# Fitting an antibody Fv to a mycobacterial chagasin-domain protein

How does an antibody cover exposed β-strands where acidic and basic side chains sit among small hydrophobic patches? Burying nonpolar surface is favorable, but a charge stripped of water needs a partner. That is the problem at this site on the proteinase inhibitor I42 chagasin domain-containing protein from Mycobacteriaceae. All structures and binding effects here are model predictions, and experiments might disagree.

Target: MALSLTERDDGRRIDVRVGDTIELRLPENAPAGYRWGVDSLDERLLELTETYGDYPGATGSAGVACFQLRVRAPGESVLRLDYRRSWEGDAGVLTRFSVEIAASSE

Starting Fv: VH: EVQLVQSGAEVKKPGSSVKVSCKASGYVFSLHDIHWVRQAPGQGLEWIGEIDPLRDKTNYNQKFKDRATLTVDKSTSTAYMELSSLRSEDTAVYYCARRIDWPQILGTLGIWGQGTLVTVSS VL: DIQMTQSPSSVSASVGDRVTITCKASQGIDDGLAWYQQKPGKSPKLLIYAANNLQSGVPSRFSDSGSGTDFTLTISSLQPEDFATYFCQQILKLPLTFGGGTKVEIK

Co-folded model of the target and the binder:
Amino acid sequence: MALSLTERDDGRRIDVRVGDTIELRLPENAPAGYRWGVDSLDERLLELTETYGDYPGATGSAGVACFQLRVRAPGESVLRLDYRRSWEGDAGVLTRFSVEIAASSE
Amino acid sequence: EVQLVQSGAEVKKPGSSVKVSCKASGYVFSLHDIHWVRQAPGQGLEWIGEIDPLRDKTNYNQKFKDRATLTVDKSTSTAYMELSSLRSEDTAVYYCARRIDWPQILGTLGIWGQGTLVTVSS
Amino acid sequence: DIQMTQSPSSVSASVGDRVTITCKASQGIDDGLAWYQQKPGKSPKLLIYAANNLQSGVPSRFSDSGSGTDFTLTISSLQPEDFATYFCQQILKLPLTFGGGTKVEIK
């Protein structure tokens, strides 16, 4: 089963099954130097399979950061991403996206 | 609904410590930082620090680093602020706060506890 | 630390008046500012954040302007329930820092 998550899912518990795929789409202002990056991912439960940007134009408009994941095992964990300027390190974290993943066997 | 409910007012002597509790409800506790802010009578607001319940990671205002301790108890969804070596100038209302929901910057404090008056006097 | 300087410290105005409050950051903070309203005995209430993002339930008579270092909160037509103290806050860097407050009194 394929699930789609957006920024509107921030703070939710997400019920999934082993073998499900998740596409996470988050708004991103790349011209300002802000990027989404994974902060917490339990590799026993989730596999990050692909990351990419979806930017409709080159004129400095906002785009979407995309993260593809696969559910590997049952369990519960927090998936958390940080929105930061890459050159500012931890001090540059502006906001976070977090969900609680609850994976059941299939 | 998201709520932060704080412990009651306290009267303390100089040199002692106080521990204020902040019980959270209506959201997944580990997903949001808890901030602590104080306000002396008739004065402005002063940020004490924050704690990330997921990582048990704290950031302190340098002014309070030696005296403040922020902790959480995830099993009760409760954050704690302890301030030691109290002085009369520590008399204030102490607030816990959380950022509002997406799409908010981490420092944008939209959800506040009711406040806890701590009075430090001889 | 980023110092936030707020003025005036108080203002007296009549219902219907336009009220402006200014806030200056000691260094550039882009649009990283929030405004709070606080009534006596109550917790602060977030009004506006990050350039005219009104919090849900906040009347449209509240607006802000500015960027960089100089910011203004405007109440376009003061109402009796707007009697309160207002604070600005930079939301961009730790430690979070607040302006000294502006008390708005109804004549």
């Amino acid at each position: 089963m394929a699930l789609s998550l957006t920024e509107r899912d921030d703070g939710r518990r997400i019920d999934v099954r082993v073998g499900d795929t998740i596409e996470l789409r988050l708004p991103e202002n790349a011209p300002a130097g802000y990027r989404w990056g994974v902060d917490s991912l339990d590799e026993r439960l989730l596999e990050l399979t692909e990351t990419y940007g979806d930017y409709p134009g080159a004129t400095g408009s906002a785009g979407v950061a995309c993260f593809q994941l696969r559910v590997r095992a049952p369990g519960e964990s927090v998936l958390r991403l940080d929105y930061r300027r890459s050159w500012e390190g931890d001090a540059g974290v502006l906001t976070r996206f977090s969900v609680e993943i609850a994976a059941s066997s299939e | 609904e998201v709520q932060l409910v704080q412990s009651g007012a306290e009267v303390k002597k100089p040199g002692s410590s106080v521990k204020v509790s902040c019980k959270a409800s209506g959201y997944v506790f580990s997903l949001h930082d808890i901030h602590w802010v104080r306000q002396a009578p008739g004065q402005g607001l002063e940020w004490i620090g924050e704690i990330d319940p997921l990582r048990d990671k704290t950031n302190y205002n340098q002014k309070f680093k030696d005296r403040a301790t922020l902790t959480v108890d995830k099993s009760t969804s409760t954050a704690y602020m302890e301030l030691s070596s109290l002085r009369s100038e520590d008399t204030a209302v102490y607030y816990c706060a959380r950022r509002i929901d997406w799409p908010q910057i981490l420092g944008t404090l939209g959800i506040w506890g009711q406040g806890t008056l701590v009075t430090v006097s001889s | 630390d980023i110092q936030m300087t707020q003025s005036p410290s108080s203002v007296s105005a009549s219902v219907g008046d336009r009220v402006t409050i200014t806030c200056k950051a000691s260094q550039g903070i882009d649009d990283g500012l929030a405004w709070y309203q606080q009534k006596p005995g109550k917790s602060p209430k977030l009004l506006i954040y990050a350039a005219n993002n009104l919090q849900s339930g906040v009347p449209s008579r509240f607006s802000d302007s500015g960027s960089g270092t100089d910011f203004t909160l405007t109440i376009s037509s003061l109402q009796p329930e707007d009697f309160a103290t207002y604070f600005c806050q930079q939301i961009l860097k730790l430690p979070l820092t607040f302006g000294g407050g502006t008390k708005v009194e109804i004549k």

Numbering is sequential along each chain. Antibody residues carry VH or VL, and unprefixed residues belong to the target. Each mutant is made from, and compared with, the best design so far.

## VH Ser30Arg + VL Leu92Trp

By the model, this mutant is about as likely to bind as the start. VH Arg30 forms a salt bridge with Glu100, and VL Trp92 lies against Tyr34 and Arg85, but VH Trp102 loses Trp36. Gains and losses may cancel, and neither replacement is kept.

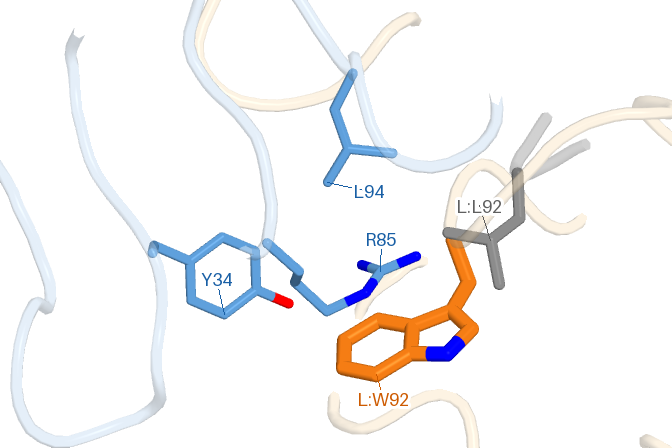
VL Leu92Trp near Tyr34, Arg85 and Leu94, with the old side chain gray, the new one orange and target residues blue. The close-ups each come from a single predicted structure, whose polar contacts are dashed; only those that persist from model to model count as bonds in the text.

## VH Asp52Tyr + VH Trp102Asn

Binding is predicted to be much less likely. The pair removes an acid that pairs with Arg80 and a large CDR-H3 ring that contacts Glu7, Asp10, Trp36 and Thr95. Either loss could matter, and the mutant cannot be placed reliably on the target.

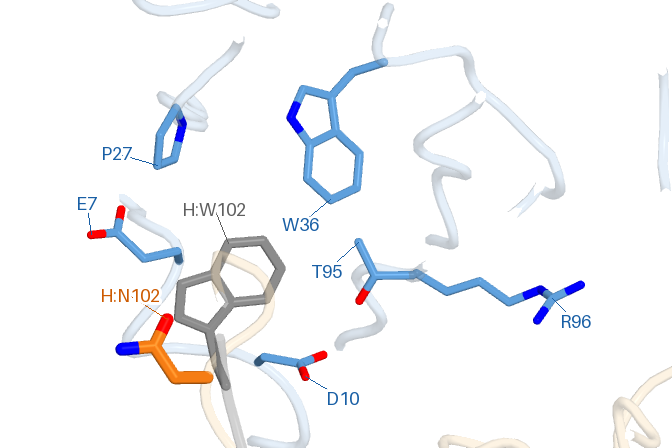
VH Trp102Asn near Glu7, Asp10, Trp36 and Thr95.

## VH Ser30Arg + VH Arg55Lys

This mutant is more likely to bind, by the model, and both replacements carry forward. Where serine only grazes Val78, VH Arg30 rests against it and pairs with Glu100. VH Lys55 preserves arginine's bonds to Asp39 and its awkward closeness to Arg80. The new contacts come from VH Arg30, but it brought no net gain alongside VL Trp92, so it cannot take sole credit.

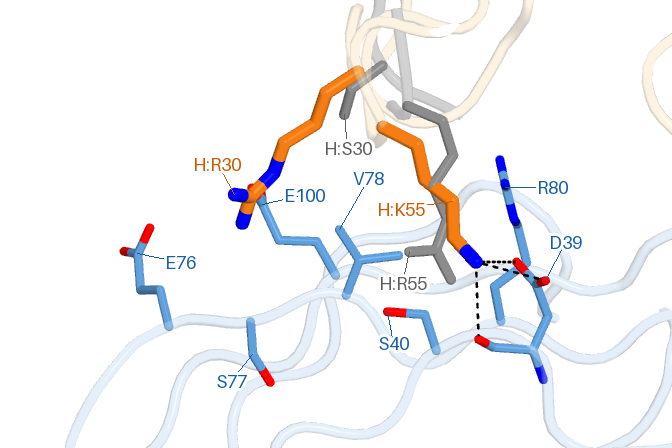
VH Ser30Arg and VH Arg55Lys near Asp39, Val78, Arg80 and Glu100.

## VH Leu54Gln + VH Leu106Asn

The modelled likelihood of binding hardly moves, so both leucines stay. VH Gln54 keeps contact with Val78 and hydrogen bonds to Ser40 and Arg80, perhaps just repaying the cost of desolvating an amide. VH Asn106 retains the main-chain hydrogen bond to Leu94, which needs no particular side chain.

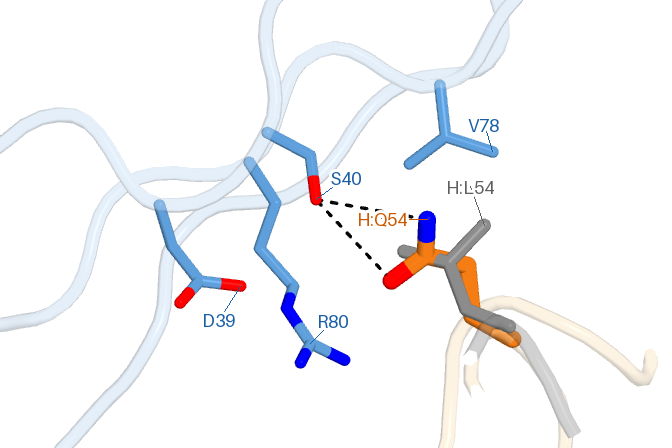
VH Leu54Gln near Ser40, Val78 and Arg80.

## VH His32Phe

The model finds this mutant much more likely to bind, making it the best design so far. Histidine has no steady target contact, whereas phenylalanine settles against Gly11, whose lack of a side chain lets a ring approach closely. CDR-H3 also gains contacts: VH Arg99 pairs with Asp10, VH Trp102 reaches Pro27, and VH Gln104 bonds to the Arg96 backbone. Part of the benefit may therefore come from better seating of the neighboring loop.

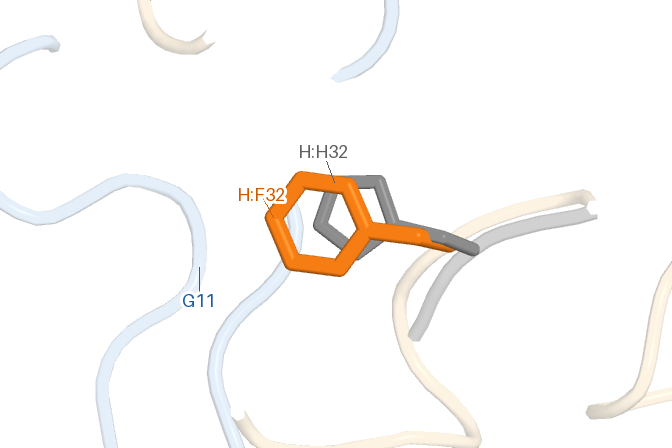
VH His32Phe beside Gly11.

## VH Leu106Trp

Tryptophan here makes binding less likely in the model, and leucine stays. Leucine fits along Val93, Leu94, Thr95 and Arg96, while tryptophan keeps only the backbone bond to Leu94. The rigid indole probably suits this surface poorly, despite being hydrophobic.

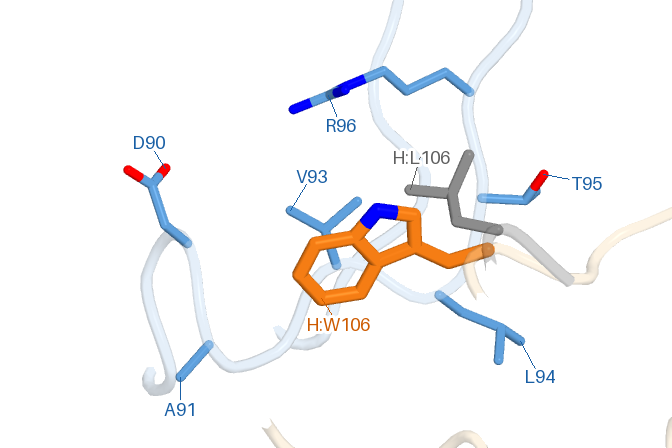
VH Leu106Trp near Val93, Leu94, Thr95 and Arg96.

## VH Val28Ile + VL Ile91Ala

The pair is predicted to be more likely to bind, and both replacements are kept. With one extra carbon, VH Ile28 holds valine's contact with Glu100 and also reaches Arg12 and Arg13, plausibly using the nonpolar parts of these charged residues. VL position 91 makes no steady target contact before or after, so any contribution is probably indirect.

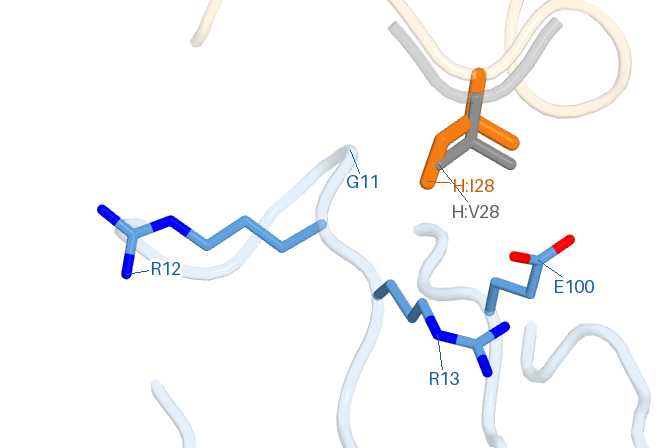
VH Val28Ile near Arg12, Arg13 and Glu100.

## VH Ile28Val + VH Arg30Thr

By the model, this mutant is less likely to bind. VH Val28 gives up Arg12 and Arg13, while VH Thr30 loses the Glu100 salt bridge and only brushes Val78. Both shorten the reach of CDR-H1, and their effects cannot be separated.

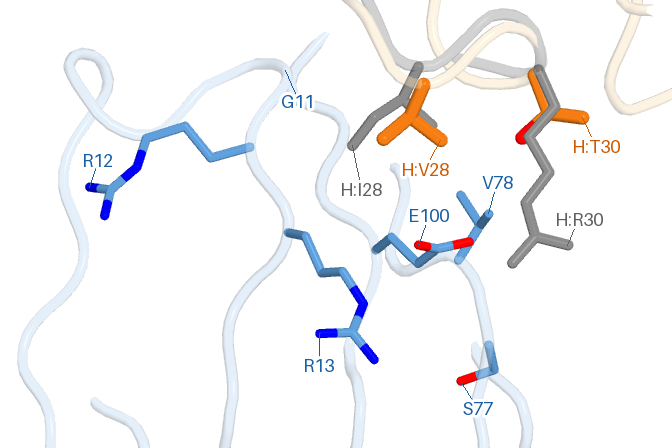
VH Ile28Val and VH Arg30Thr near Arg12, Arg13, Val78 and Glu100.

## VH Leu31Arg + VH Leu54Ile

Predicted binding becomes far less likely, and no dependable bound structure emerges. VH Leu31 normally nestles among Gly11, Val78, Ser98 and Val99, a largely nonpolar spot that probably disfavors a long, charged side chain. Altered branching at VH position 54 could also disturb contact with Val78 and Arg80.

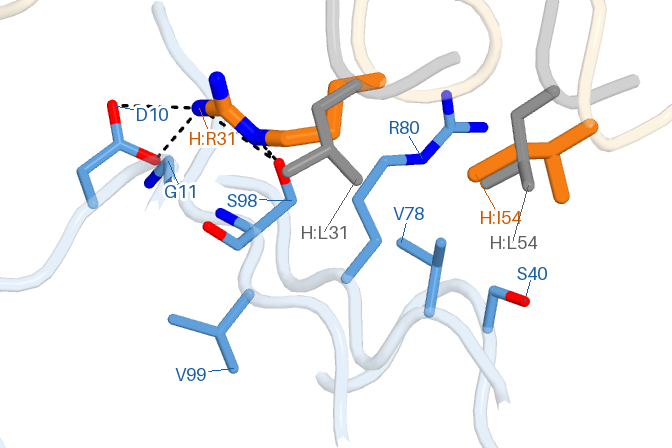
VH Leu31Arg and VH Leu54Ile near Gly11, Val78, Arg80 and Val99.

## VH Leu31Thr + VH Trp102Tyr

This combination is much less likely to bind, according to the model. VH Thr31 keeps Val78 and Ser98 but loses Gly11 and Val99. VH Tyr102 touches Glu7 and Arg8, abandoning Asp10, Pro27 and Trp36. Both smaller side chains appear to fill their sites incompletely.

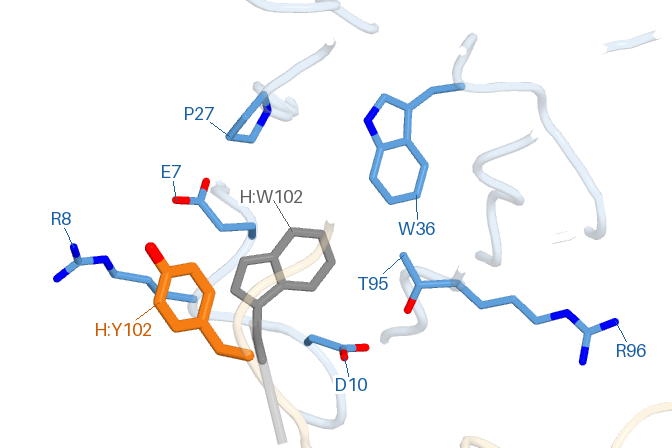
VH Trp102Tyr near Glu7, Arg8, Asp10, Pro27 and Trp36.

## VH Leu31Arg + VL Asp30Glu

The model rates binding as far less likely. VH Arg31 finds a salt bridge with Asp10 but leaves Val78 and Val99, and VH Ile28 loses its contacts too. VL Glu30 keeps the Arg85 salt bridge and adds Tyr34. New polar bonds apparently cannot repay the lost fit of CDR-H1.

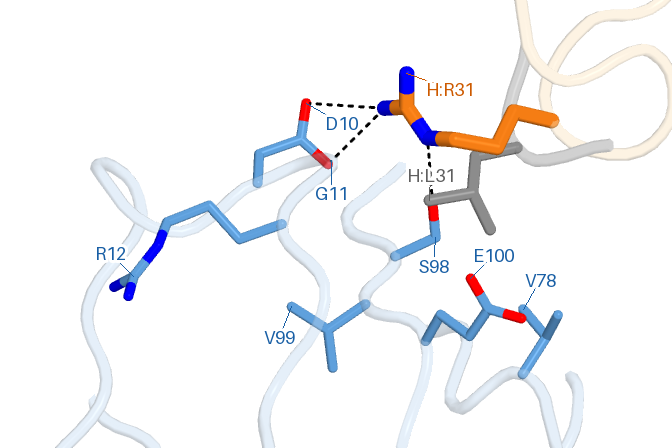
VH Leu31Arg near Asp10, Gly11, Val78 and Ser98.

## VH Phe32Ser + VH Leu106Arg

This mutant is roughly as likely to bind in the model as the best design so far, and it is not adopted. VH Ser32 loses Gly11, while VH Arg106 gains a salt bridge with Asp90 and hydrogen bonds to the Asp90 and Val93 backbones, though it approaches the positive Arg96. These bonds may offset the missing ring. Alternatively, some of the earlier gain at VH position 32 may reflect removing histidine.

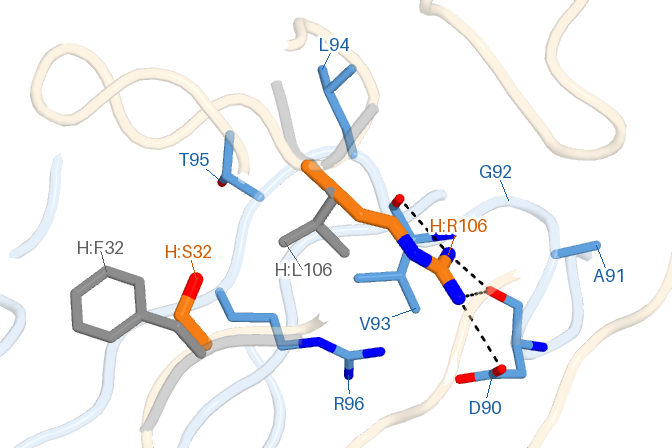
VH Phe32Ser and VH Leu106Arg, with Asp90, Val93, Leu94 and Arg96.

## VH Arg30Ile + VH Asp52Glu

There is little change in the predicted likelihood of binding, and the pair is set aside. VH Ile30 forfeits the Glu100 salt bridge, while the longer VH Glu52 reaches Arg96 as well as Arg80. One ion pair may be compensating for another.

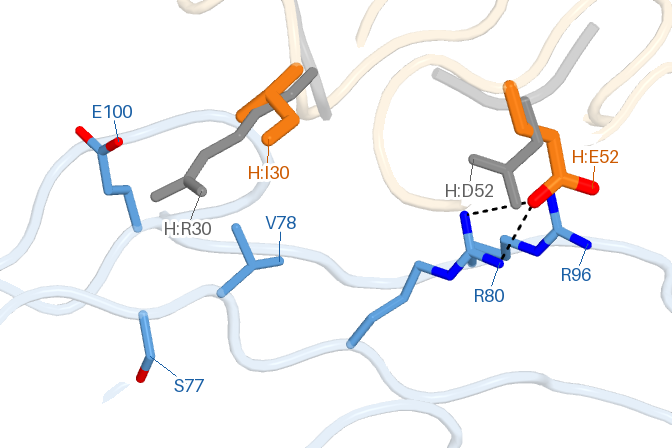
VH Arg30Ile and VH Asp52Glu near Val78, Arg80, Arg96 and Glu100.

## VH Phe32Tyr

With tyrosine, the model finds binding about equally likely. Either ring rests on Gly11, and the hydroxyl gains no target partner, so phenylalanine stays.

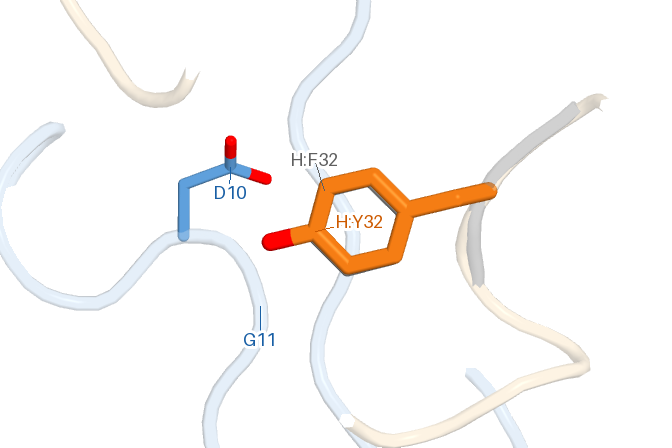
VH Phe32Tyr near Asp10 and Gly11.

## VH Ile28Thr

This single replacement leaves the design much less likely to bind, by the model. Threonine loses Arg12 and Arg13 and only skims Gly11 and Glu100. Despite its charged surroundings, this position seems to need nonpolar bulk more than a hydroxyl.

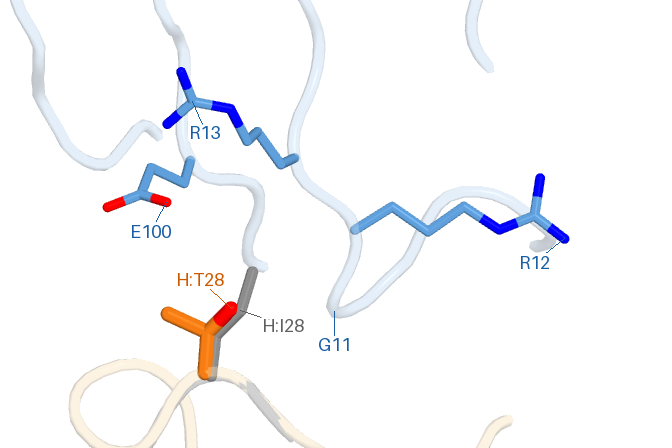
VH Ile28Thr near Gly11, Arg12, Arg13 and Glu100.

## VH Leu31Ser + VH Trp102Ser

The double serine mutant is computed to be far less likely to bind. VH Ser31 has only a glancing contact with Ser98, as does VH Ser102 with Asp10. Two well-filled sites are largely vacated, which probably explains the drop.

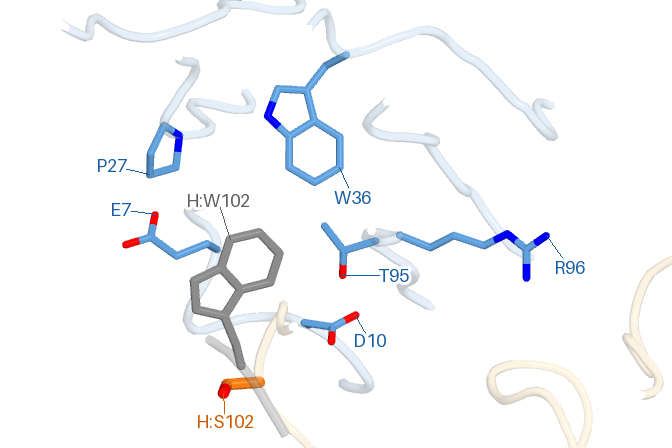
VH Trp102Ser near Glu7, Asp10, Pro27 and Trp36.

## VH Leu54Tyr + VH Lys55His

Binding is less likely with this pair, the model predicts. VH Tyr54 hydrogen bonds to Ser40 and keeps Val78 but no longer lies against Arg80. VH His55, probably neutral, hydrogen bonds to Asp39 and Arg80, which may not make up for lysine's salt bridge with Asp39.

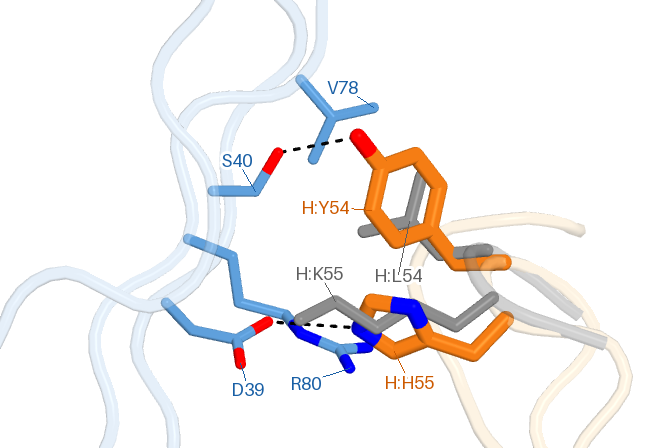
VH Leu54Tyr and VH Lys55His near Asp39, Ser40, Val78 and Arg80.

## What the predictions favor

The best design overall carries VH Val28Ile + VH Ser30Arg + VH His32Phe + VH Arg55Lys + VL Ile91Ala. By the model, it is much more likely to bind than the start, and its interface is confidently predicted.

Final Fv: VH: EVQLVQSGAEVKKPGSSVKVSCKASGYIFRLFDIHWVRQAPGQGLEWIGEIDPLKDKTNYNQKFKDRATLTVDKSTSTAYMELSSLRSEDTAVYYCARRIDWPQILGTLGIWGQGTLVTVSS VL: DIQMTQSPSSVSASVGDRVTITCKASQGIDDGLAWYQQKPGKSPKLLIYAANNLQSGVPSRFSDSGSGTDFTLTISSLQPEDFATYFCQQALKLPLTFGGGTKVEIK

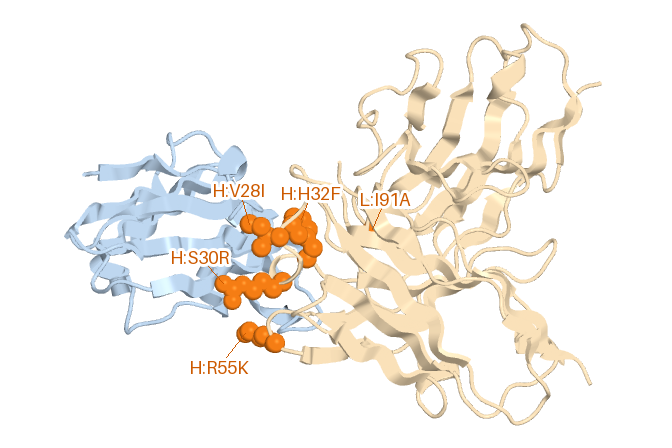
The final complex, with the target pale blue, the binder pale orange and side chains that differ from the start as orange spheres.

VH carries nearly the whole predicted interface. In CDR-H1, the predictions favor isoleucine at VH 28, leucine at VH 31, and phenylalanine or tyrosine at VH 32. In CDR-H3, they favor tryptophan at VH 102 and leucine at VH 106, although the latter accepts asparagine or arginine in paired replacements. The evidence for VH 31 and VH 102 comes only from double mutants, but it is consistent.

Complementary charges surround these contacts: VH Asp33 and VH Asp52 face Arg96 and Arg80, VL Asp30 faces Arg85, and VH Arg30, VH Lys55 and VH Arg99 meet Glu100, Asp39 and Asp10. Some of these pairings appear tradable.

The predictions argue against small polar residues at VH 28 or VH 31, arginine at VH 31, a smaller side chain at VH 102, and tryptophan at VH 106. They favor preserving the close nonpolar fit first, then matching charges around it.